# A Minibinder at the Loops of a Bacterial Nitroreductase

An arginine, with a proline and a tryptophan directly after it, marks this site on a bacterial nitroreductase. Around it lies a surface made mostly of loops, to which a 63-residue minibinder was fitted. All structures and binding outcomes here were computed, and none was measured.

Target: MEFINLAQKRYSVRSYSDQPVDDAKLMEVLNAARFAPTACNYQPFFLIVIRDLAIRRQCATVYNRPWFLNAPVMIVACCDHSQSWHRSDGKDYGEIDVAIVMDHITLAAADVGLGTCWIGNFDVFEARKVLKIPAEISVVALTPLGYPSGQPLVTSKSRKPLEQLVFWDHYGNINK

Starting binder: NPYAQFRGLSKEKREIAIEILKAETIAYDEAKKSDGEEKEKLLEASYELDKALNKINGDPWNW

Predicted starting complex, target first:
């Protein structure tokens, strides 16, 4: 699939089949994550892949939506800030790197016919508790992973016109 | 606490969000016990309730 078509097709899926995710497709998604670029190639991230039903049910305290809890796989993206690149002005790129990893996951999943939904509004304390994540590790995002089912087909995505997102040569210059 | 994600909402919005989530969850669970047209109707109902919840909770969903 051409990349521009994939970028347009990928969307936030909030309804999933019970059908298990093939190990081969799961590994394709995880390998795509592994090839995400990171600052200085420091790779300051970990992925927690959850398939165990009991652990998935415990995630009700983390993000309580039936479409999330009933998806066959969950992926939790974490950042180890002790391993991340810090710019000379002090900016920590760890979560920027993890966002690239997550975006690769969402695109690769769509490319193999799976769905994802980037979740940011979860309970971080509960995530650390349920998944035994140390306090020094940040929990950046979650996503279910599964075959889309029972949701209306997404035929277009709402985005601002390109002219509202792009300036030429200087900030604020709309003249190409 | 299964409603921890709603901590930042006003009391009234939090009460509304909890009831929508309960209804969404019931519809989803009944859909899983159903088949054919009934299953599809219940899944659609659950999906529409999830959309309504996102208007209150502010979750982004078109990434």
């Amino acid at each position: 699939m051409e990349f521009i078509n994939l970028a347009q097709k990928r969307y936030s899926v909030r309804s999933y089949s019970d059908q298990p995710v093939d190990d081969a497709k799961l590994m394709e998604v995880l390998n795509a994550a592994r090839f995400a670029p990171t600052a200085c190639n420091y790779q300051p991230f970990f992925l927690i892949v959850i398939r165990d039903l009991a652990i998935r049910r415990q995630c009700a305290t983390v993000y309580n939506r039936p479409w999330f809890l009933n998806a066959p796989v969950m992926i939790v993206a974490c950042c180890d800030h002790s391993q991340s690149w810090h710019r000379s002005d002090g900016k920590d790129y760890g979560e920027i790197d993890v966002a690239i990893v997550m975006d690769h996951i969402t695109l690769a999943a769509a490319d193999v016919g799976l769905g994802t939904c980037w979740i940011g509004n979860f309970d971080v304390f509960e995530a650390r508790k349920v998944l035994k994540i140390p306090a020094e590790i940040s929990v950046v995002a979650l996503t279910p992973l599964g075959y889309p089912s029972g949701q209306p087909l997404v035929t277009s995505k709402s985005r601002k016109p390109l002219e509202q997102l792009v300036f030429w040569d200087h900030y604020g210059n709309i003249n190409k | 606490n299964p409603y921890a994600q709603f901590r930042g909402l006003s009391k009234e919005k939090r009460e509304i969000a909890i009831e929508i989530l309960k209804a969404e969850t019931i519809a989803y669970d009944e859909a899983k016990k159903s088949d054919g047209e009934e299953k599809e109707k219940l899944l659609e109902a659950s999906y529409e309730l999830d959309k309504a919840l996102n208007k209150i909770n502010g979750d982004p969903w078109n990434w």

The starting binder approached with two helices and both terminal loops. Each variant was built on the best design so far, the current lead, and compared with it. Changes always came in groups, so explanations are inferences.

## 1. P2S/A4Y

With P2S/A4Y engineered into the binder, the target was predicted to find it a tighter partner. In the N-terminal loop, S2 kept the backbone hydrogen bond to target N64. Where alanine had met only target D123, Y4 also reached F122, plausibly burying more surface. This variant became the current lead.

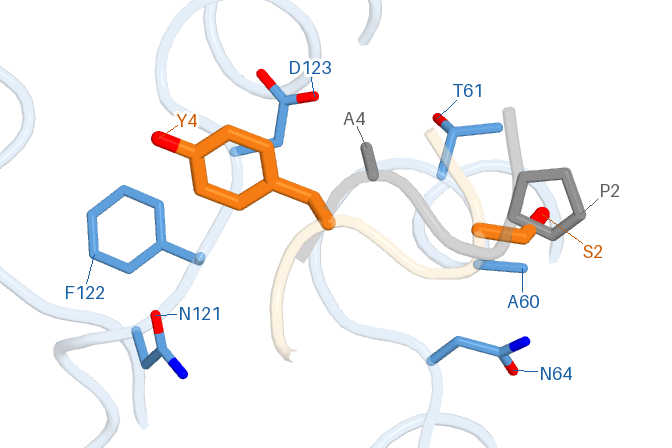
P2S/A4Y near target N64, F122 and D123, with old side chains gray, new ones orange and target residues blue. Only one of the repeated predictions is pictured each time, with dashes for its possible hydrogen bonds; some don't hold up in repeat predictions, and the text doesn't count them.

## 2. S2D/T25N/K32M

The S2D/T25N/K32M complex was modelled as less tight than the current lead's. D2 preserved the backbone bond and N25 settled against target P66. However, methionine could not reproduce the hydrogen bond from K32, on the first helix, to target N70, a possible cause of the decline.

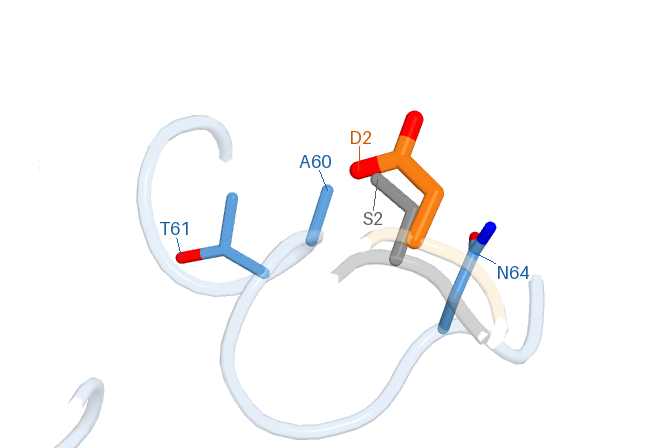
S2D beside target A60, T61 and N64.

## 3. S2P/E40Q/W63L

S2P/E40Q/W63L was expected to improve binding. Proline returned with the backbone bond intact, and Q40 grazed target S149 and G150. At the C-terminus, L63 exchanged tryptophan's contacts with target S12 for a backbone bond to R10 and packing against K157 and S158, perhaps a better fit for a smaller side chain. All three changes were carried forward.

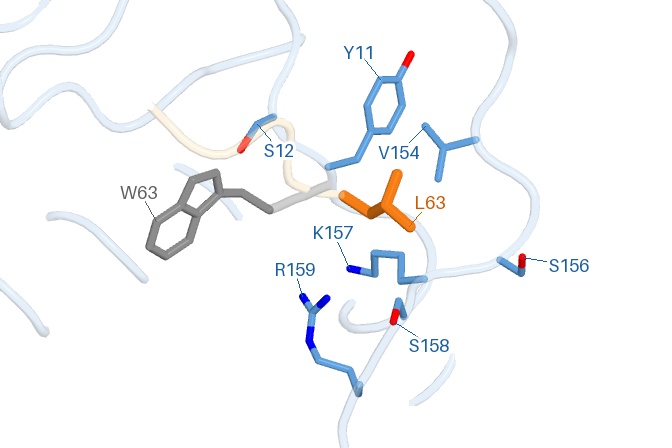
W63L among target S12, K157, S158 and R159.

## 4. I16A/I20V/E44K/N54S

The I16A/I20V/E44K/N54S variant appeared, by prediction, to bind more strongly than the current lead. Positions 16 and 20 made no lasting target contact, and S54 retained asparagine's hydrogen bond to target R65. Position 44, on the second helix, moved from target G150 to L153, a suitable neighbour for lysine's hydrocarbon stem. Elsewhere, binder Y4 shifted to target E126 and binder R7 paired with target D123. No single cause stood out, but this became the current lead.

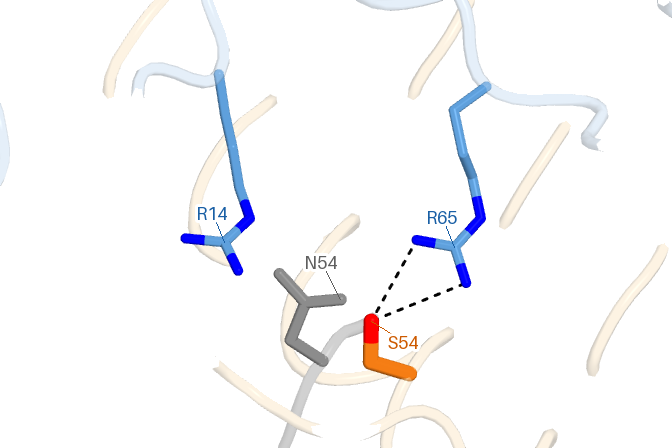
N54S with target R14 and R65.

## 5. Y28T/L43Q/Y47V/D50Y

Y28T/L43Q/Y47V/D50Y was predicted to be highly detrimental to binding. No reliable placement emerged, so new contacts could not be read. Previously, Y28 had rested on target S15, P66 and W67, Y47 on R14, L153 and V154, and D50 had formed salt bridges with R14 and R65. Losing two rings and an acid together probably removed too much support.

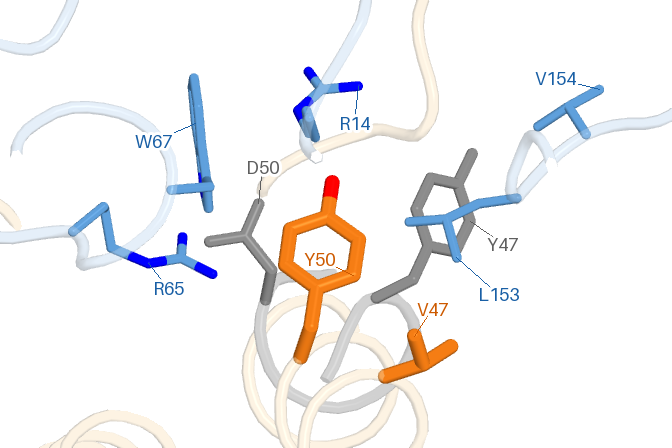
D50Y and Y47V with target R14, R65, W67, L153 and V154.

## 6. Y4F/L43F

For Y4F/L43F, computed binding deteriorated sharply. Without its hydroxyl, the ring at position 4 moved from target E126 to D123. F43 pressed on target G150, which leucine had only brushed, and binder Q40 lost its hold on target Q151. Crowding of that loop was one possible explanation.

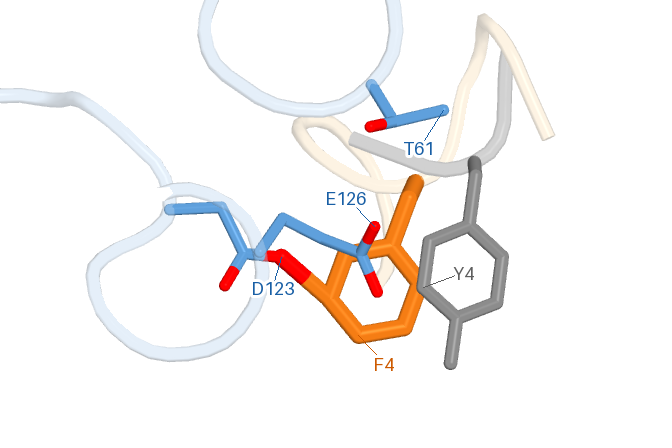
Y4F near target T61, D123 and E126.

## 7. Q40K/W61F/L63R

Given Q40K/W61F/L63R, the binder was predicted to be a looser partner. F61 stayed against target R14, but K40 gave up glutamine's hydrogen bond to the target Q151 backbone. R63 left target K157 and S158 and brought a positive charge close to R14, where repulsion was likely.

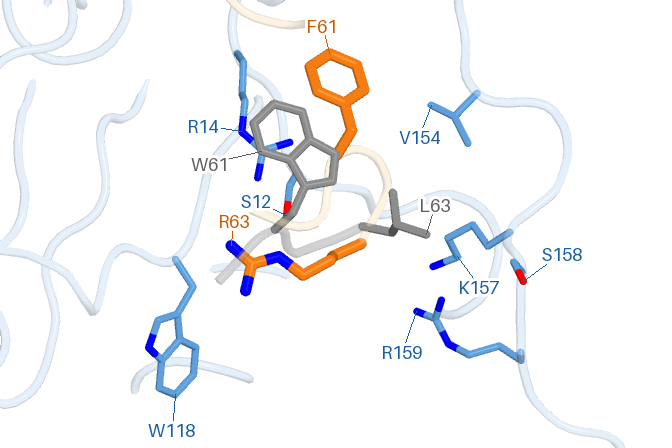
L63R and W61F with target S12, R14, K157 and S158.

## 8. R7Y/T25W/D50M/S54E

The R7Y/T25W/D50M/S54E complex was computed to be far less tight than the current lead's. The binder shifted, with W25 spreading over target R65, P66 and L69. Y7 lost the salt bridge to target D123, and M50 lost both arginine bridges. Added bulk and a new bridge from E54 to target R65 apparently did not compensate.

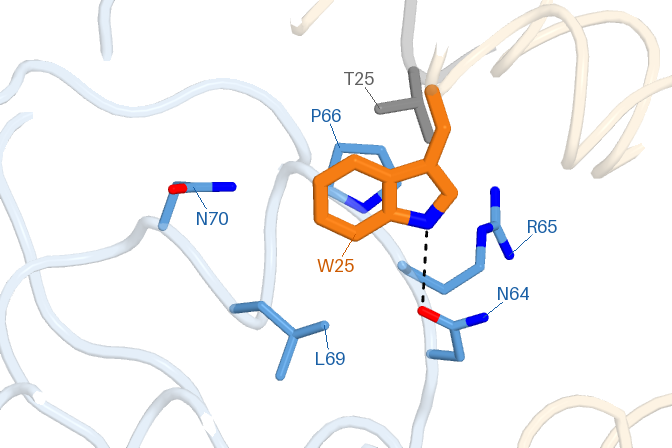
T25W against target N64, R65, P66 and L69.

## 9. Y4M/D50Y/D59L

Y4M/D50Y/D59L was expected to weaken binding greatly. M4 still touched target E126, and Y50 hydrogen-bonded to target R14 while lying against R65 and W67. In the C-terminal loop, L59 lost aspartate's hydrogen bonds to target Y63 and N121. Both aspartates had formed salt bridges with target R65, and neutral side chains presumably served that charge poorly.

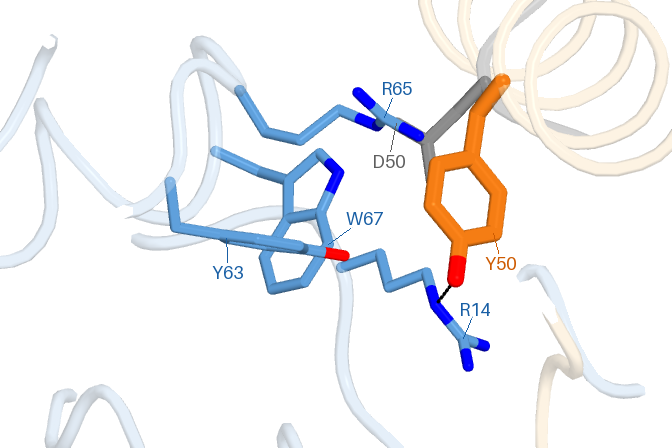
D50Y among target R14, Y63, R65 and W67.

## 10. Q40W/N62W

The Q40W/N62W variant seemed, in the model, to bind about as strongly as the current lead. W40 traded a hydrogen bond for wider packing on target Q151 and L153. W62 kept the bonds to target S12, R14 and W118 and added packing on W118. The extra contact brought no clear gain, and the current lead stayed.

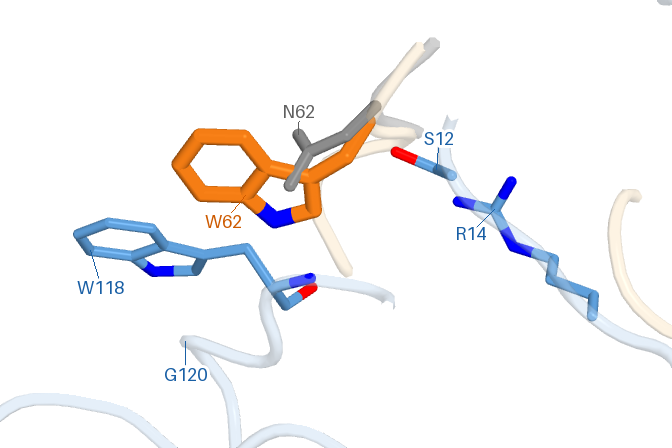
N62W with target S12, R14, W118 and G120.

## 11. Q5R/N57S/L63S

The predicted effect of Q5R/N57S/L63S on binding was detrimental. R5 reached target F122 and D123 but lost the bond to the N64 backbone and placed a like charge near R65. S57 dropped a backbone bond to target N121, while S63 gave up leucine's packing on target K157 and S158. Any of these could have contributed.

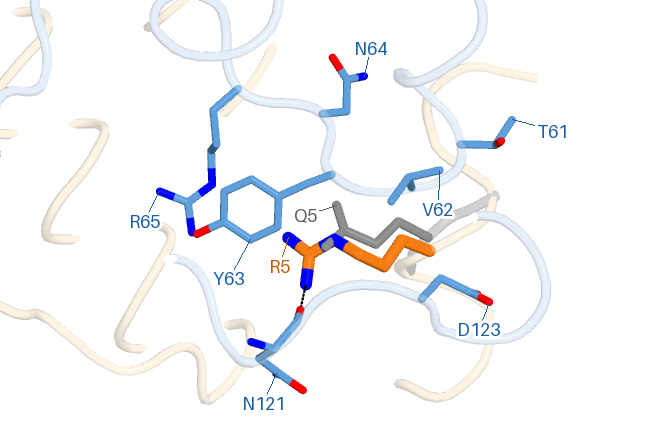
Q5R near target Y63, N64, R65, N121 and D123.

## 12. Y47E/D59W

Under Y47E/D59W, modelled binding fell steeply. E47 kept only target L153 of tyrosine's three neighbours, so an acid did not exploit the nearby R14. W59 still leaned on target N121, but lacked the carboxylate that had likely secured Y63, R65 and N121 together.

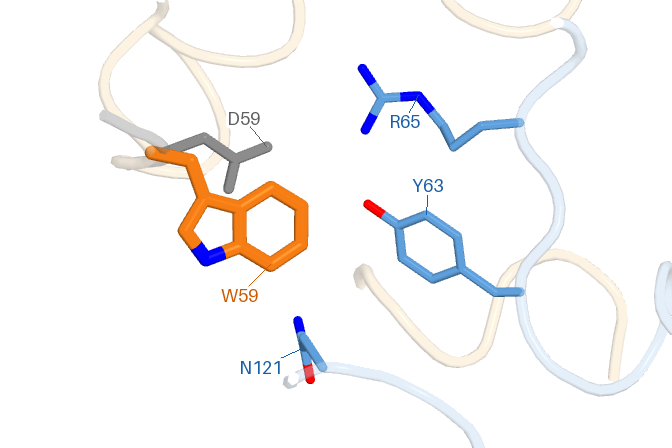
D59W with target Y63, R65 and N121, the old binder laid onto the new pose.

## 13. N1Y/Q40M/P60K

Once N1Y/Q40M/P60K was introduced, the target was predicted to hold the binder more loosely. Positions 1 and 60 remained marginal to the interface. M40 lost both the hydrogen bond and the packing with target Q151, and binder R7 lost its salt bridge to target D123, either of which may have mattered.

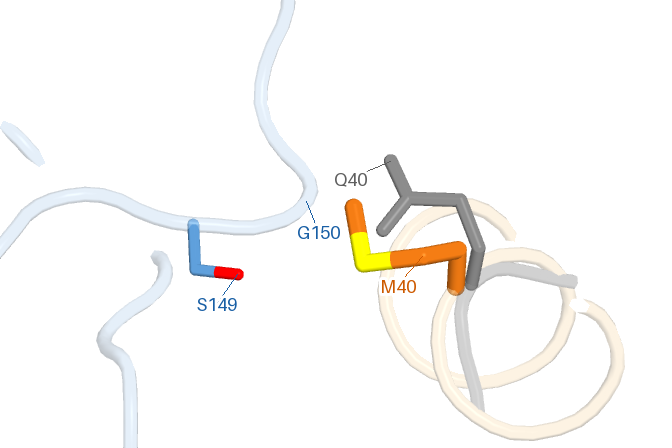
Q40M near target S149 and G150, the old binder laid onto the new pose.

## 14. Y4V/T25N/Y28E

The Y4V/T25N/Y28E complex was predicted to be weaker than the current lead's. V4 still met target E126, but N25 drew back from target P66. E28 kept P66 while losing target S15, W67 and the hydrogen bond to the Y16 backbone. Tyrosine's broad ring and hydroxyl seemed better suited to spanning this patch.

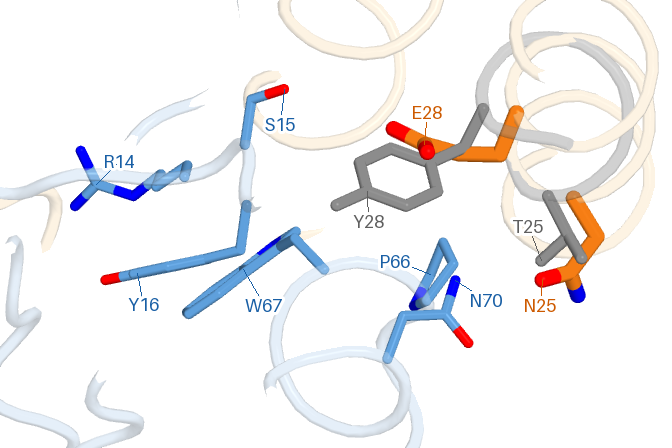
Y28E and T25N with target S15, Y16, P66 and W67.

## 15. E24M/Y28Q/K32M/L53Y

E24M/Y28Q/K32M/L53Y was expected to weaken binding severely. M24 and Y53 both lay against target R65. Q28 found the target R14 backbone but left S15, Y16 and W67, and M32 lost the salt bridge to target D18. The first helix had apparently traded specific interactions for less useful packing.

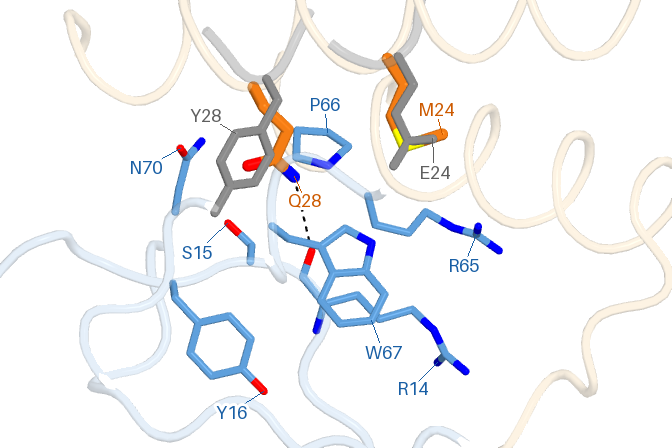
Y28Q and E24M with target R14, R65, P66 and W67.

## 16. E24M/Q40G/L43K

By computation, the E24M/Q40G/L43K variant bound far less strongly than the current lead. M24 added contact with target R65, and K43 bonded to the target S149 backbone, but G40 lost Q151. Binder Y47 and D50 also lost packing and a salt bridge, respectively, with target R14, suggesting a disturbance along the second helix.

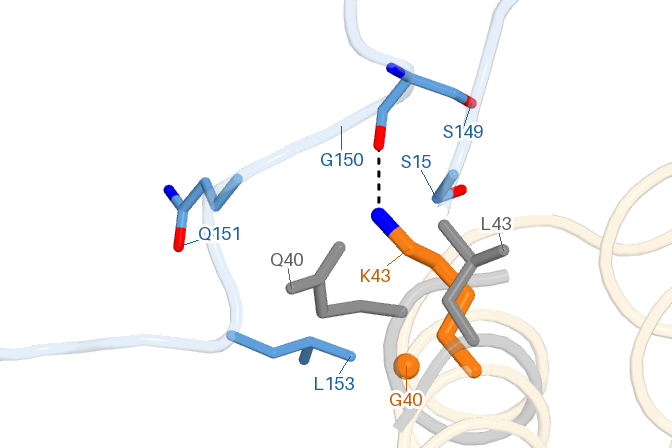
L43K and Q40G near target S149, G150, Q151 and L153.

## 17. Q5R/L21V/E24A/L63M

Q5R/L21V/E24A/L63M was computed to be strongly detrimental. M63 preserved leucine's packing but lost the backbone bond to target R159. The shorter V21 and A24 largely withdrew from target N64, R65 and P66, while R5 again approached R65. Thinner packing and charge repulsion probably combined.

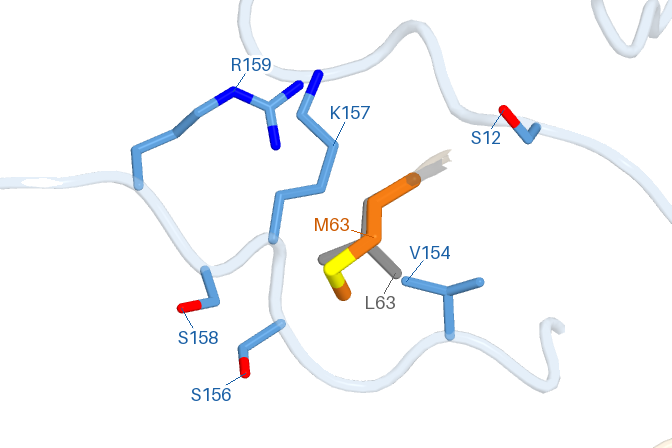
L63M beside target K157, S158 and R159.

## What the predictions favor

Variant 4 was the best design overall. It differed from the start by A4Y/I16A/I20V/E40Q/E44K/N54S/W63L and was predicted to bind far better, with a confidently modelled interface.

Final binder: NPYYQFRGLSKEKREAAIEVLKAETIAYDEAKKSDGEEKQKLLKASYELDKALSKINGDPWNL

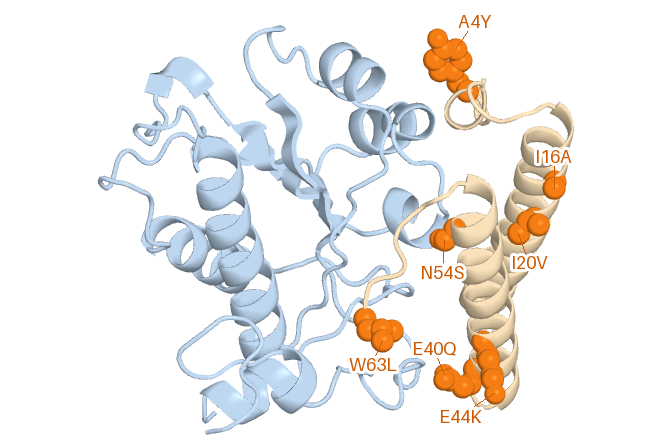
The final complex, with the target pale blue, the binder pale orange and side chains that differ from the start as orange spheres.

Although no change was tested alone, the predictions favored aspartates at binder positions 50 and 59, both pairing with target R65 and the former also with R14. Every variant that replaced either was predicted to bind far worse. They also favored tyrosine at 28, against target P66 and W67, and at 47, against R14, L153 and V154.

Around this core, the preferred binder kept L21 and E24 beside target N64 to P66, with R7 and K32 meeting target D123 and D18. It used tyrosine at 4, leucine at 43 and 63, and a side chain at 40 that reached target Q151, either glutamine or, in one neutral variant, tryptophan. The predictions argued against arginine at 5 or 63, close to the target's own arginines, and against sacrificing the central salt bridges for bulk.